# Editing an antibody Fv against mouse fetuin-A

The starting design was an antibody Fv of 226 residues with no well-defined placement on its target, a cystatin fetuin-A-type domain of mouse alpha-2-HS-glycoprotein. All structures and outcomes here are computed predictions, plausible but never measured.

Target sequence: KLCPRCPLLTPFNDTNVVHTVNTALAAFNTQNNGTYFKLVEISRAQNVPLPVSTLVEFVIAATDCTAKEVTDPAKCNLLAEKQHGFCKANLMHNLGGEEVSVACKLF

Starting design: VH: QVQLVQSGAEVKKPGASVKVSCKASGYTFTDSYIHWVRQAPGQGLEWMGYINNRKGDTKYNEKFRGKATMTSDTSASTAYMELSSLRSDDTAVYYCARVLIGENKMDYWGQGTTVTVSS VL: DIVMTQSPSTLSASVGDRVTITCKASQDISFFLAWYQQKPGKAPKLLISDASTLQSGVPSRFSGSGSGTEFTLTISSLQPDDFATYFCQQSAKLPATFGQGTKLEIK

Co-folded model of the target and the binder:
Amino acid sequence: KLCPRCPLLTPFNDTNVVHTVNTALAAFNTQNNGTYFKLVEISRAQNVPLPVSTLVEFVIAATDCTAKEVTDPAKCNLLAEKQHGFCKANLMHNLGGEEVSVACKLF
Amino acid sequence: QVQLVQSGAEVKKPGASVKVSCKASGYTFTDSYIHWVRQAPGQGLEWMGYINNRKGDTKYNEKFRGKATMTSDTSASTAYMELSSLRSDDTAVYYCARVLIGENKMDYWGQGTTVTVSS
Amino acid sequence: DIVMTQSPSTLSASVGDRVTITCKASQDISFFLAWYQQKPGKAPKLLISDASTLQSGVPSRFSGSGSGTEFTLTISSLQPDDFATYFCQQSAKLPATFGQGTKLEIK
Repeated sequence: KLCPRCPLLTPFNDTNVVHTVNTALAAFNTQNNGTYFKLVEISRAQNVPLPVSTLVEFVIAATDCTAKEVTDPAKCNLLAEKQHGFCKANLMHNLGGEEVSVACKLF
Repeated sequence: QVQLVQSGAEVKKPGASVKVSCKASGYTFTDSYIHWVRQAPGQGLEWMGYINNRKGDTKYNEKFRGKATMTSDTSASTAYMELSSLRSDDTAVYYCARVLIGENKMDYWGQGTTVTVSS
Repeated sequence: DIVMTQSPSTLSASVGDRVTITCKASQDISFFLAWYQQKPGKAPKLLISDASTLQSGVPSRFSGSGSGTEFTLTISSLQPDDFATYFCQQSAKLPATFGQGTKLEIK
């Protein structure tokens, strides 16, 4: 059965998926005035045909950087700690541009 | 009172460039996108793309990628669209229109700028 | 790209008539449809957003309905000021696309 509004599972290397994860993580780090987090892995990705958007679920982990002070993310090292996060995010495209929503649970 | 005022009509030869301006007033310019829409003589409306006046990022209808370049000057509350390598089929009225960030409607339009390309 | 098809292309009517203009989308656009009025030499004017939401300052004789792929604009009692060309526009998926227009003329 075709479902024209249903999400479609999407490869994790898809351009929209990668862009969505990067945009969402940047937004989370901007909102979070504490530890800078890096992507560990993408666990689910779907392109949504209507409204056109990309849904992602991904795991993040704390680094030795702070979110406000990071200038070169490549120099931030993942901590050996178990400070991880699980994030769900949505990136939508319309006349009002790209709008990202992200929610992460830290544990 | 929200207003978008566009630059005046242009007559150009094939191969030339034109830069159309769209000056906004009556609201905070950086709370908005400026979209560009063209209308060829006797034809319908065609979406060309937008610029985010806060971040400066753009999105183009693929048909106009390489043809149109959209910029904005936040200190002047003005958006610009430059059309390069003009051809006779670029003859049209070009409109700017406002979309507030987070909204999905073109609520205010400029008066239009007629660009005529002829030999 | 989503193709928007309007019918009729031209409509002749008299003052006081009830008129209906139809817009059909080539794929499901939910309710992300707008209606515009354009008079010769003038910019389009937004009448209705989100299929049925009347814009401020637009007379209540204008109404919109529909969802999915079929939408209508209705003018309940036509006035002299209403003779114009009407366009529908989808904003569910970029590039935004417009119908070809319906010219409403005096009979």

Binder residues are marked heavy or light, and numbering runs sequentially along each chain.

## Candidate 1

Heavy Tyr33Phe + Gly102His removed a hydroxyl from CDR-H1 and added an imidazole to CDR-H3. Neither original residue had assignable contacts. So edited, the binder was predicted to bind about as before. Its placement stayed uncertain, and the starting design was retained.

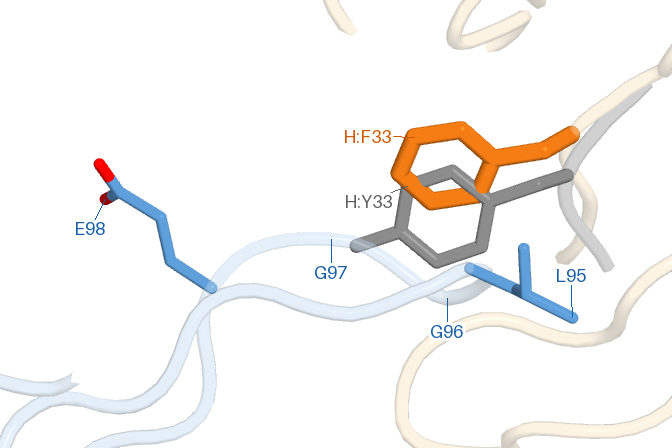
Heavy Tyr33Phe, with the old side chain in gray, the new one in orange, and target Leu95, Gly96, Gly97 and Glu98 in blue. Only one of the repeated predictions is pictured each time, with dashes for its possible hydrogen bonds; the text follows the consensus of the predictions, so the two can differ.

## Candidate 2

Heavy Tyr33Asn + light Ser30Tyr took an aromatic ring out of CDR-H1 and put one into CDR-L1. Once both were in the sequence, expected affinity was essentially unchanged. No reliable interface emerged, and neither edit was kept.

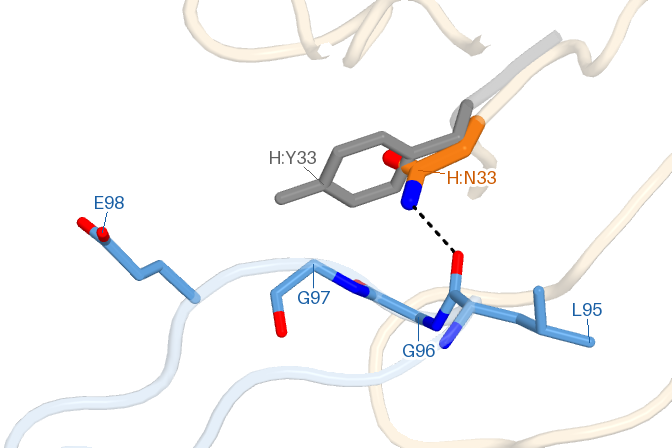
Heavy Tyr33Asn with target Leu95 through Glu98.

## Candidate 3

Heavy Tyr50Trp + light Ala92His enlarged side chains in CDR-H2 and CDR-L3. With these introduced, predicted affinity fell slightly, and the pair was dropped. There were no dependable contacts, before or after, to explain the dip.

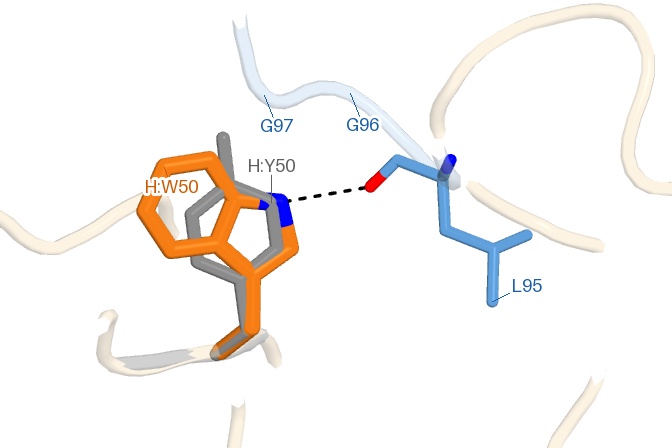
Heavy Tyr50Trp with target Leu95, Gly96 and Gly97, the old binder superimposed on the new pose.

## Candidate 4

Heavy Tyr33Asn + light Asp28Ser paired the small amide in CDR-H1 with the loss of a negative charge in CDR-L1. The modelled binder engaged the target about as readily as the starting design. It still had no settled orientation, and the edits were left behind.

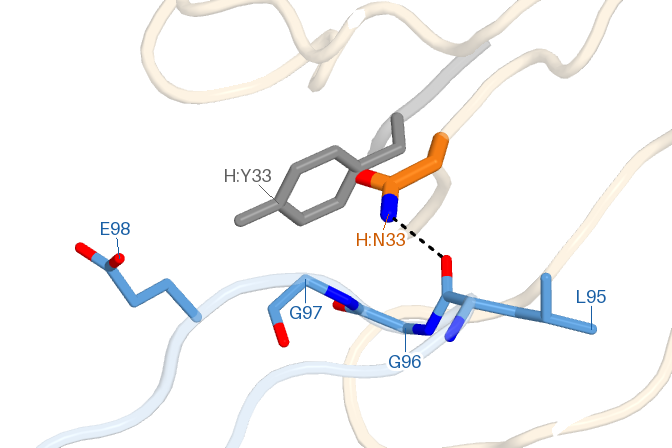
Heavy Tyr33Asn alongside target Leu95, Gly96, Gly97 and Glu98.

## Candidate 5

Heavy Tyr33Leu + Gly102Lys put a branched aliphatic side chain in CDR-H1 and a long, positive one in CDR-H3. Once they were in place, predicted affinity was far higher, and this became the best design so far.

The Fv now had a defined seat. Heavy Leu33 lay against target Gly96, while heavy Lys102 rested on target Glu99 and formed a salt bridge with it. Glycine leaves the backbone exposed, so a compact leucine may fit closely there, and the charge pair may have helped orient the binder. The two contributions could not be separated.

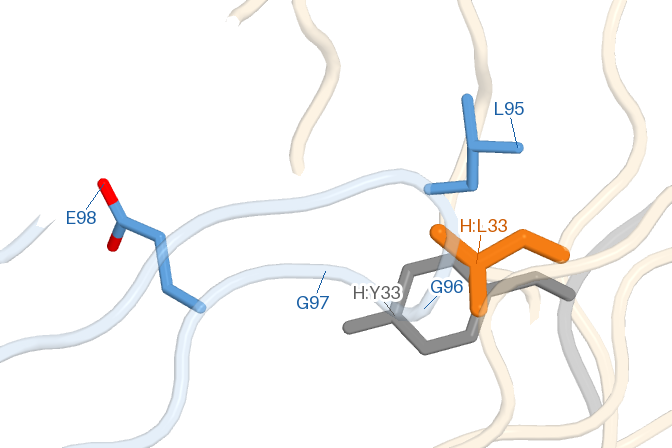
Heavy Tyr33Leu with target Leu95 through Glu98.

## Candidate 6

Heavy Lys55Arg + Asn104Trp changed two hydrogen-bonding residues. The lysine had bonded to the backbone of target Glu98. The asparagine had nestled against target Asn94 and Leu95, bonding to the latter's backbone. With the pair introduced, computed affinity fell sharply, and both were discarded.

The binder lost its defined placement. An indole was plausibly too bulky so close to the target loop, although the arginine may have contributed.

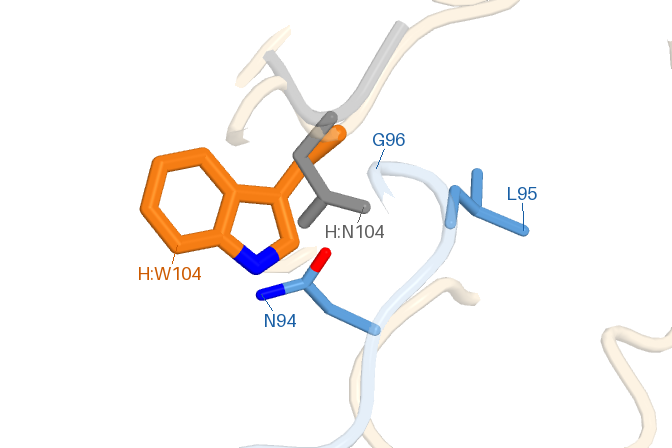
Heavy Asn104Trp with target Asn94, Leu95 and Gly96.

## Candidate 7

Light Ile29Leu + Ser30Tyr altered CDR-L1, where the isoleucine had grazed target Leu50 and the serine had sat against it. The edited binder was expected to bind much as before, so the pair was not adopted.

Light Leu29 stayed marginal, light Tyr30 lay against target Arg5, and light Phe32 lost its contact with target Leu50. The gains and losses may simply have cancelled.

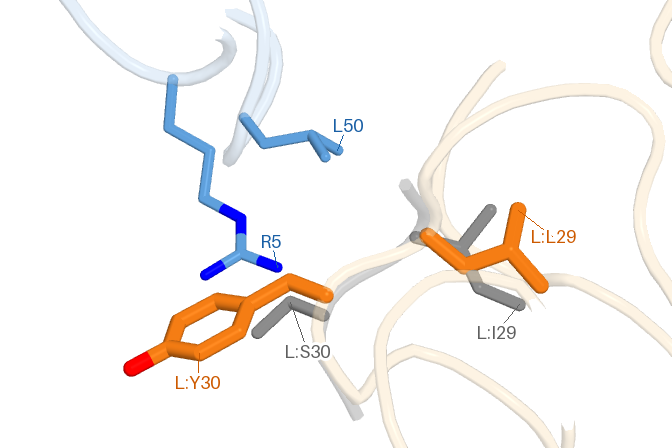
Light Ile29Leu + Ser30Tyr with target Arg5 and Leu50.

## Candidate 8

Heavy Leu100Ser + Glu103Ser shortened two CDR-H3 side chains. The leucine had only brushed target Gly96, and the glutamate had shared a backbone-to-backbone hydrogen bond with it. With both serines in, modelled affinity was about the same, and neither was kept.

Both contacts survived, as one might expect when little depends on the side chains. Heavy Lys102 stopped packing against target Glu99, at no evident net cost.

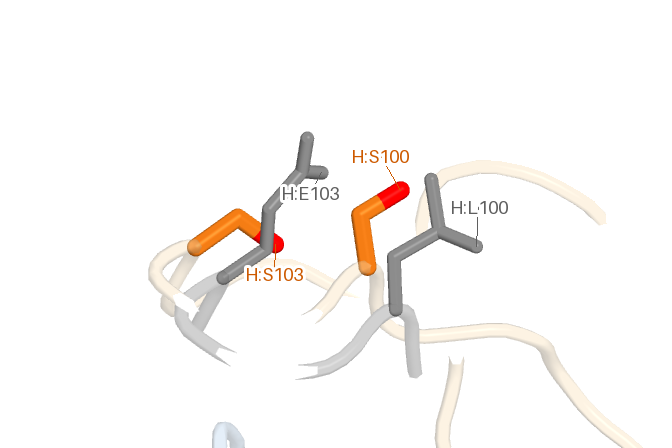
Heavy Leu100Ser + Glu103Ser, with no target residue near enough to draw.

## Candidate 9

Heavy Lys102Gly + Asn104Asp replaced the lysine paired with target Glu99 and the amide beside target Asn94 and Leu95. With these introduced, predicted affinity fell, and the candidate was set aside.

Heavy Gly102 hydrogen-bonded through its backbone to target Gly96 and Glu99, but the salt bridge was gone. Heavy Asp104 kept only target Asn94. Elsewhere, heavy Tyr50 left target Gly97, and heavy Lys55 traded its hydrogen bond to the backbone of target Glu98 for a salt bridge. A more negative CDR-H3 probably suited this acidic stretch poorly, though either edit could be responsible.

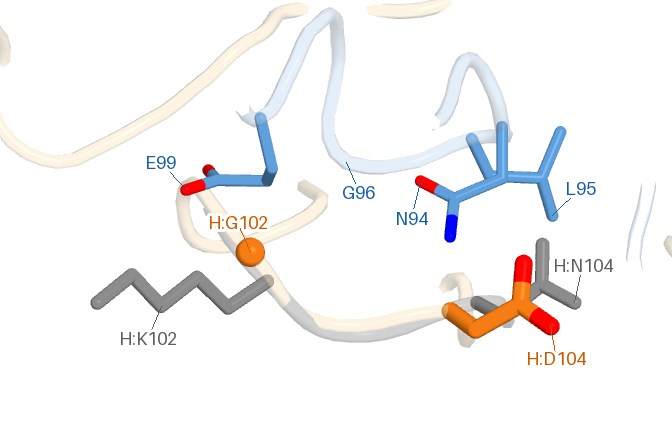
Heavy Lys102Gly + Asn104Asp with target Asn94, Leu95, Gly96 and Glu99.

## Candidate 10

Heavy Lys59Ser trimmed a CDR-H2 lysine that had leaned on target His93. Carrying this edit, the binder was predicted to bind more readily, and it became the best design so far.

The serine hardly reached the histidine, so the gain came with less contact at this position. Perhaps the lysine had crowded the site, or its charge had been costly to shield from water.

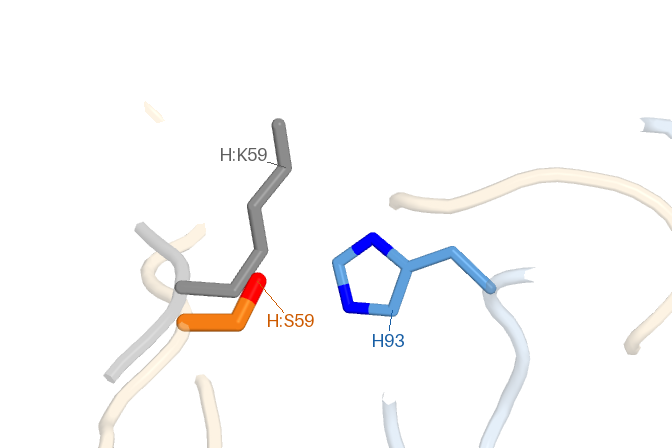
Heavy Lys59Ser with target His93.

## Candidate 11

Heavy Lys102Glu + Lys105Ile replaced two CDR-H3 lysines. By now the first only skimmed target Gly96 and Glu99, and the second just reached target Leu95. Once both edits were in, expected affinity was lower, and the lysines stayed.

Heavy Glu102 made a backbone hydrogen bond with target Gly96 but brought its carboxylate close to target Glu99, while heavy Ile105 remained peripheral. Repulsion between the acids is the likeliest explanation, although it was not isolated.

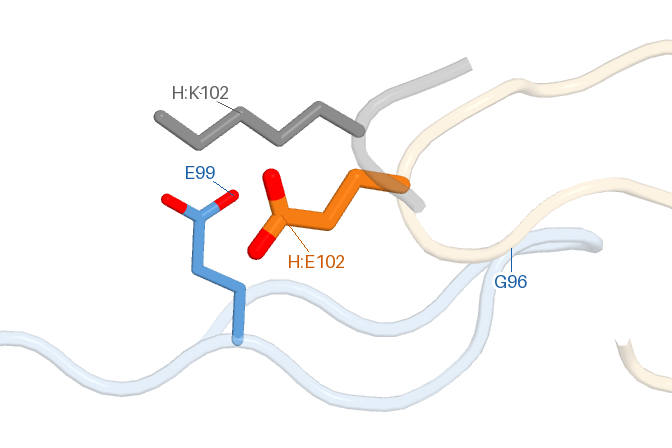
Heavy Lys102Glu with target Gly96 and Glu99.

## Candidate 12

Heavy Asn104Gln + light Asp28Phe involved two separate patches. The asparagine had engaged target Asn94 and Leu95, while the aspartate had formed a salt bridge with target Arg5 and rested on target Leu50. With the pair introduced, computed affinity fell, and neither went forward.

Heavy Gln104 retained only target Asn94. Light Phe28 met target Pro4 and Leu50, and light Ser30 left that leucine to hydrogen-bond with target Arg5. The missing salt bridge, a poorer fit of the longer amide, or both could explain the decline.

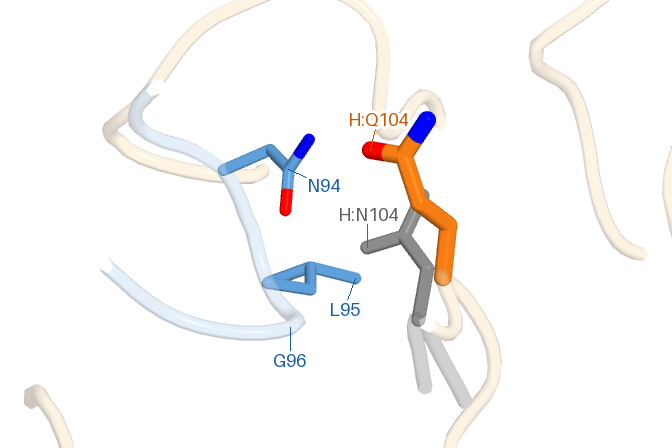
Heavy Asn104Gln with target Asn94, Leu95 and Gly96.

## Candidate 13

Light Asp28Lys + Ile29Val reversed the charge facing target Arg5 and shortened a residue at the fringe of target Leu50. The resulting binder was predicted to bind less readily and was not kept.

Light Lys28 still lay against target Leu50, and light Val29 still grazed it, but the salt bridge had vanished. Heavy Tyr50 and light Phe32 also lost packing on target His93 and Leu50, respectively. As in the previous candidate, losing the acid probably mattered.

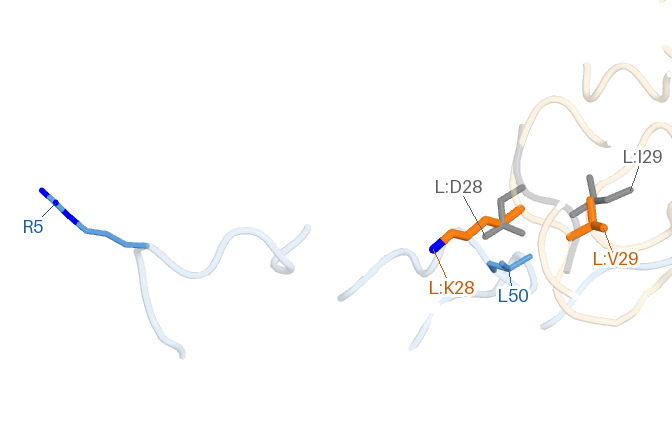
Light Asp28Lys + Ile29Val with target Arg5 and Leu50.

## Candidate 14

Heavy Asn104Ser shrank the residue that touched target Asn94 and Leu95 and bonded to the latter's backbone. With serine in the sequence, modelled affinity was essentially unchanged, and the asparagine was retained.

The serine only brushed target Leu95, but heavy Trp47 and light Ala96 now closed against that leucine. The hydrogen bond therefore seemed dispensable when a small side chain let its neighbours compensate.

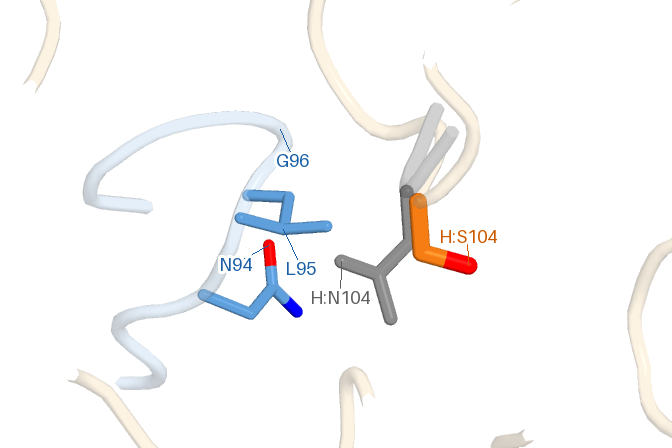
Heavy Asn104Ser with target Asn94, Leu95 and Gly96.

## Candidate 15

Light Ser30Tyr + Gln89Phe put rings in place of a serine lying against target Leu50 and a glutamine at the edge of target Leu95. With both introduced, predicted affinity fell steeply, and the pair was rejected.

Light Phe89 pressed against target Leu95, while heavy Met106 lost that contact and heavy Tyr50 left target Gly97. CDR-L1 shifted too, with light Tyr30 now on target Leu8 and Pro49. Since that tyrosine had been tolerated in candidate 7, the phenylalanine may have crowded target Leu95 and displaced the binder, but it was never tried alone.

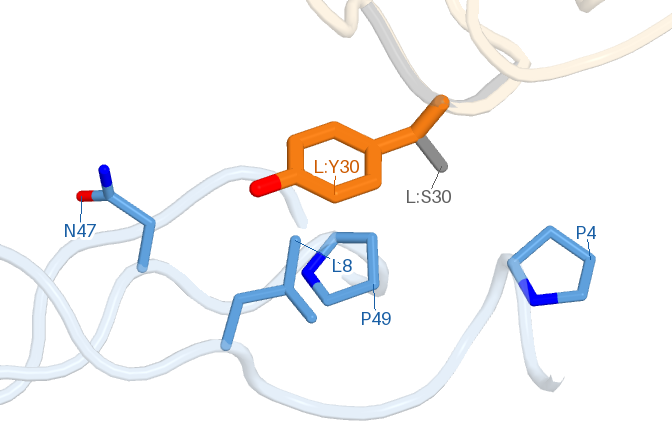
Light Ser30Tyr with target Pro4, Leu8, Asn47 and Pro49, the old binder superimposed on the new pose.

## Candidate 16

Heavy Asn52Asp + light Phe32Tyr added a charge at a CDR-H2 position with no persistent target contact, and a hydroxyl to a ring lying on target Leu50 and Pro51. The binder was now expected to bind slightly more readily, making this the best design so far.

Heavy Asp52 likewise found no lasting partner on the target, and light Tyr32 kept the same neighbours. The contacts did not explain the small gain or show which edit supplied it.

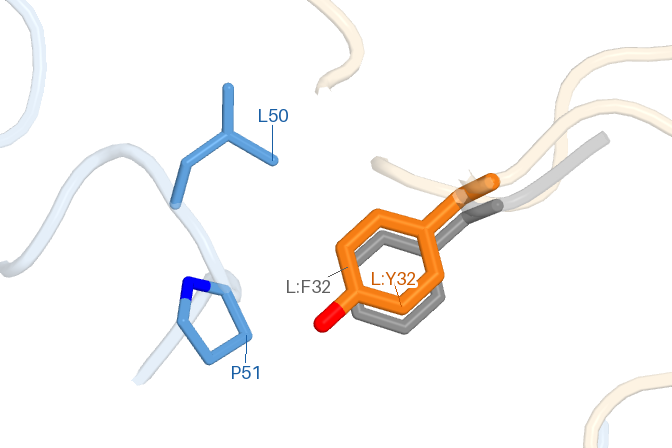
Light Phe32Tyr with target Leu50 and Pro51.

## Candidate 17

Heavy Lys55Asn replaced the lysine that hydrogen-bonded to the backbone of target Glu98. Once it was in, predicted affinity was about the same, and the edit was not taken up.

The asparagine made no stable contact with the target. The lysine's bond was apparently worth little, perhaps because water could replace it.

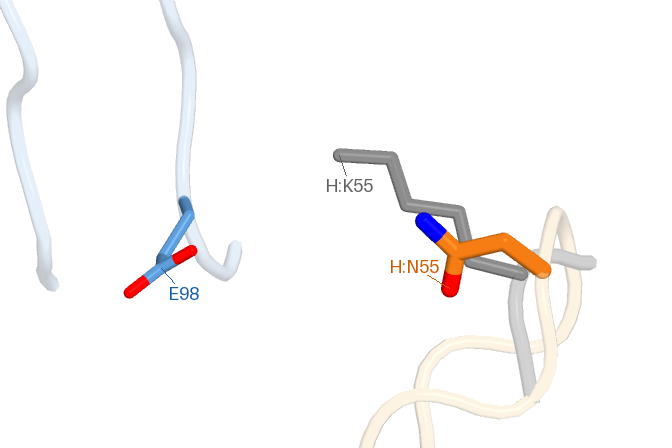
Heavy Lys55Asn with target Glu98.

## The final design and what the target favors

Candidate 16 was the best overall, carrying heavy Tyr33Leu + Asn52Asp + Lys59Ser + Gly102Lys and light Phe32Tyr. It was predicted to bind far better than the start, with moderate confidence in the modelled interface.

Final design: VH: QVQLVQSGAEVKKPGASVKVSCKASGYTFTDSLIHWVRQAPGQGLEWMGYIDNRKGDTSYNEKFRGKATMTSDTSASTAYMELSSLRSDDTAVYYCARVLIKENKMDYWGQGTTVTVSS VL: DIVMTQSPSTLSASVGDRVTITCKASQDISFYLAWYQQKPGKAPKLLISDASTLQSGVPSRFSGSGSGTEFTLTISSLQPDDFATYFCQQSAKLPATFGQGTKLEIK

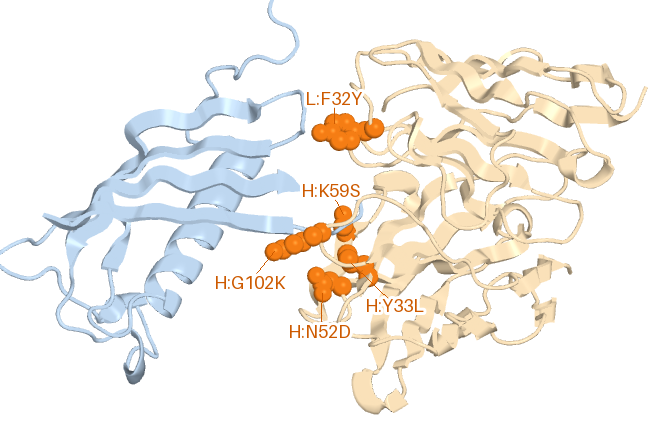
The final complex, with the target in pale blue, the binder in pale orange, and side chains that differ from the start as orange spheres.

The predictions favor a close fit around the target loop from Asn94 to Gly97. Target Leu95 was its centre, surrounded by heavy His35, Val99, Asn104 and Met106 and light Ser91. Heavy Leu33 and the backbone of heavy Glu103 met target Gly96, while heavy Tyr50 and light Leu94 flanked target His93. At a second patch, light Asp28, Ser30, Tyr32 and Lys93 covered target Leu50 through Val52.

On the heavy chain, the favored combination is leucine at 33 with lysine at 102, near target Glu99, plus a small serine at 59 and a compact, neutral asparagine or serine at 104. On the light chain, it is an acid at 28, opposite target Arg5, and an aromatic ring at 32. The predictions argue against an acid at heavy 102, larger or acidic residues at heavy 104, removing the acid at light 28, and a bulky ring at light 89, although each of those warnings rests on paired edits.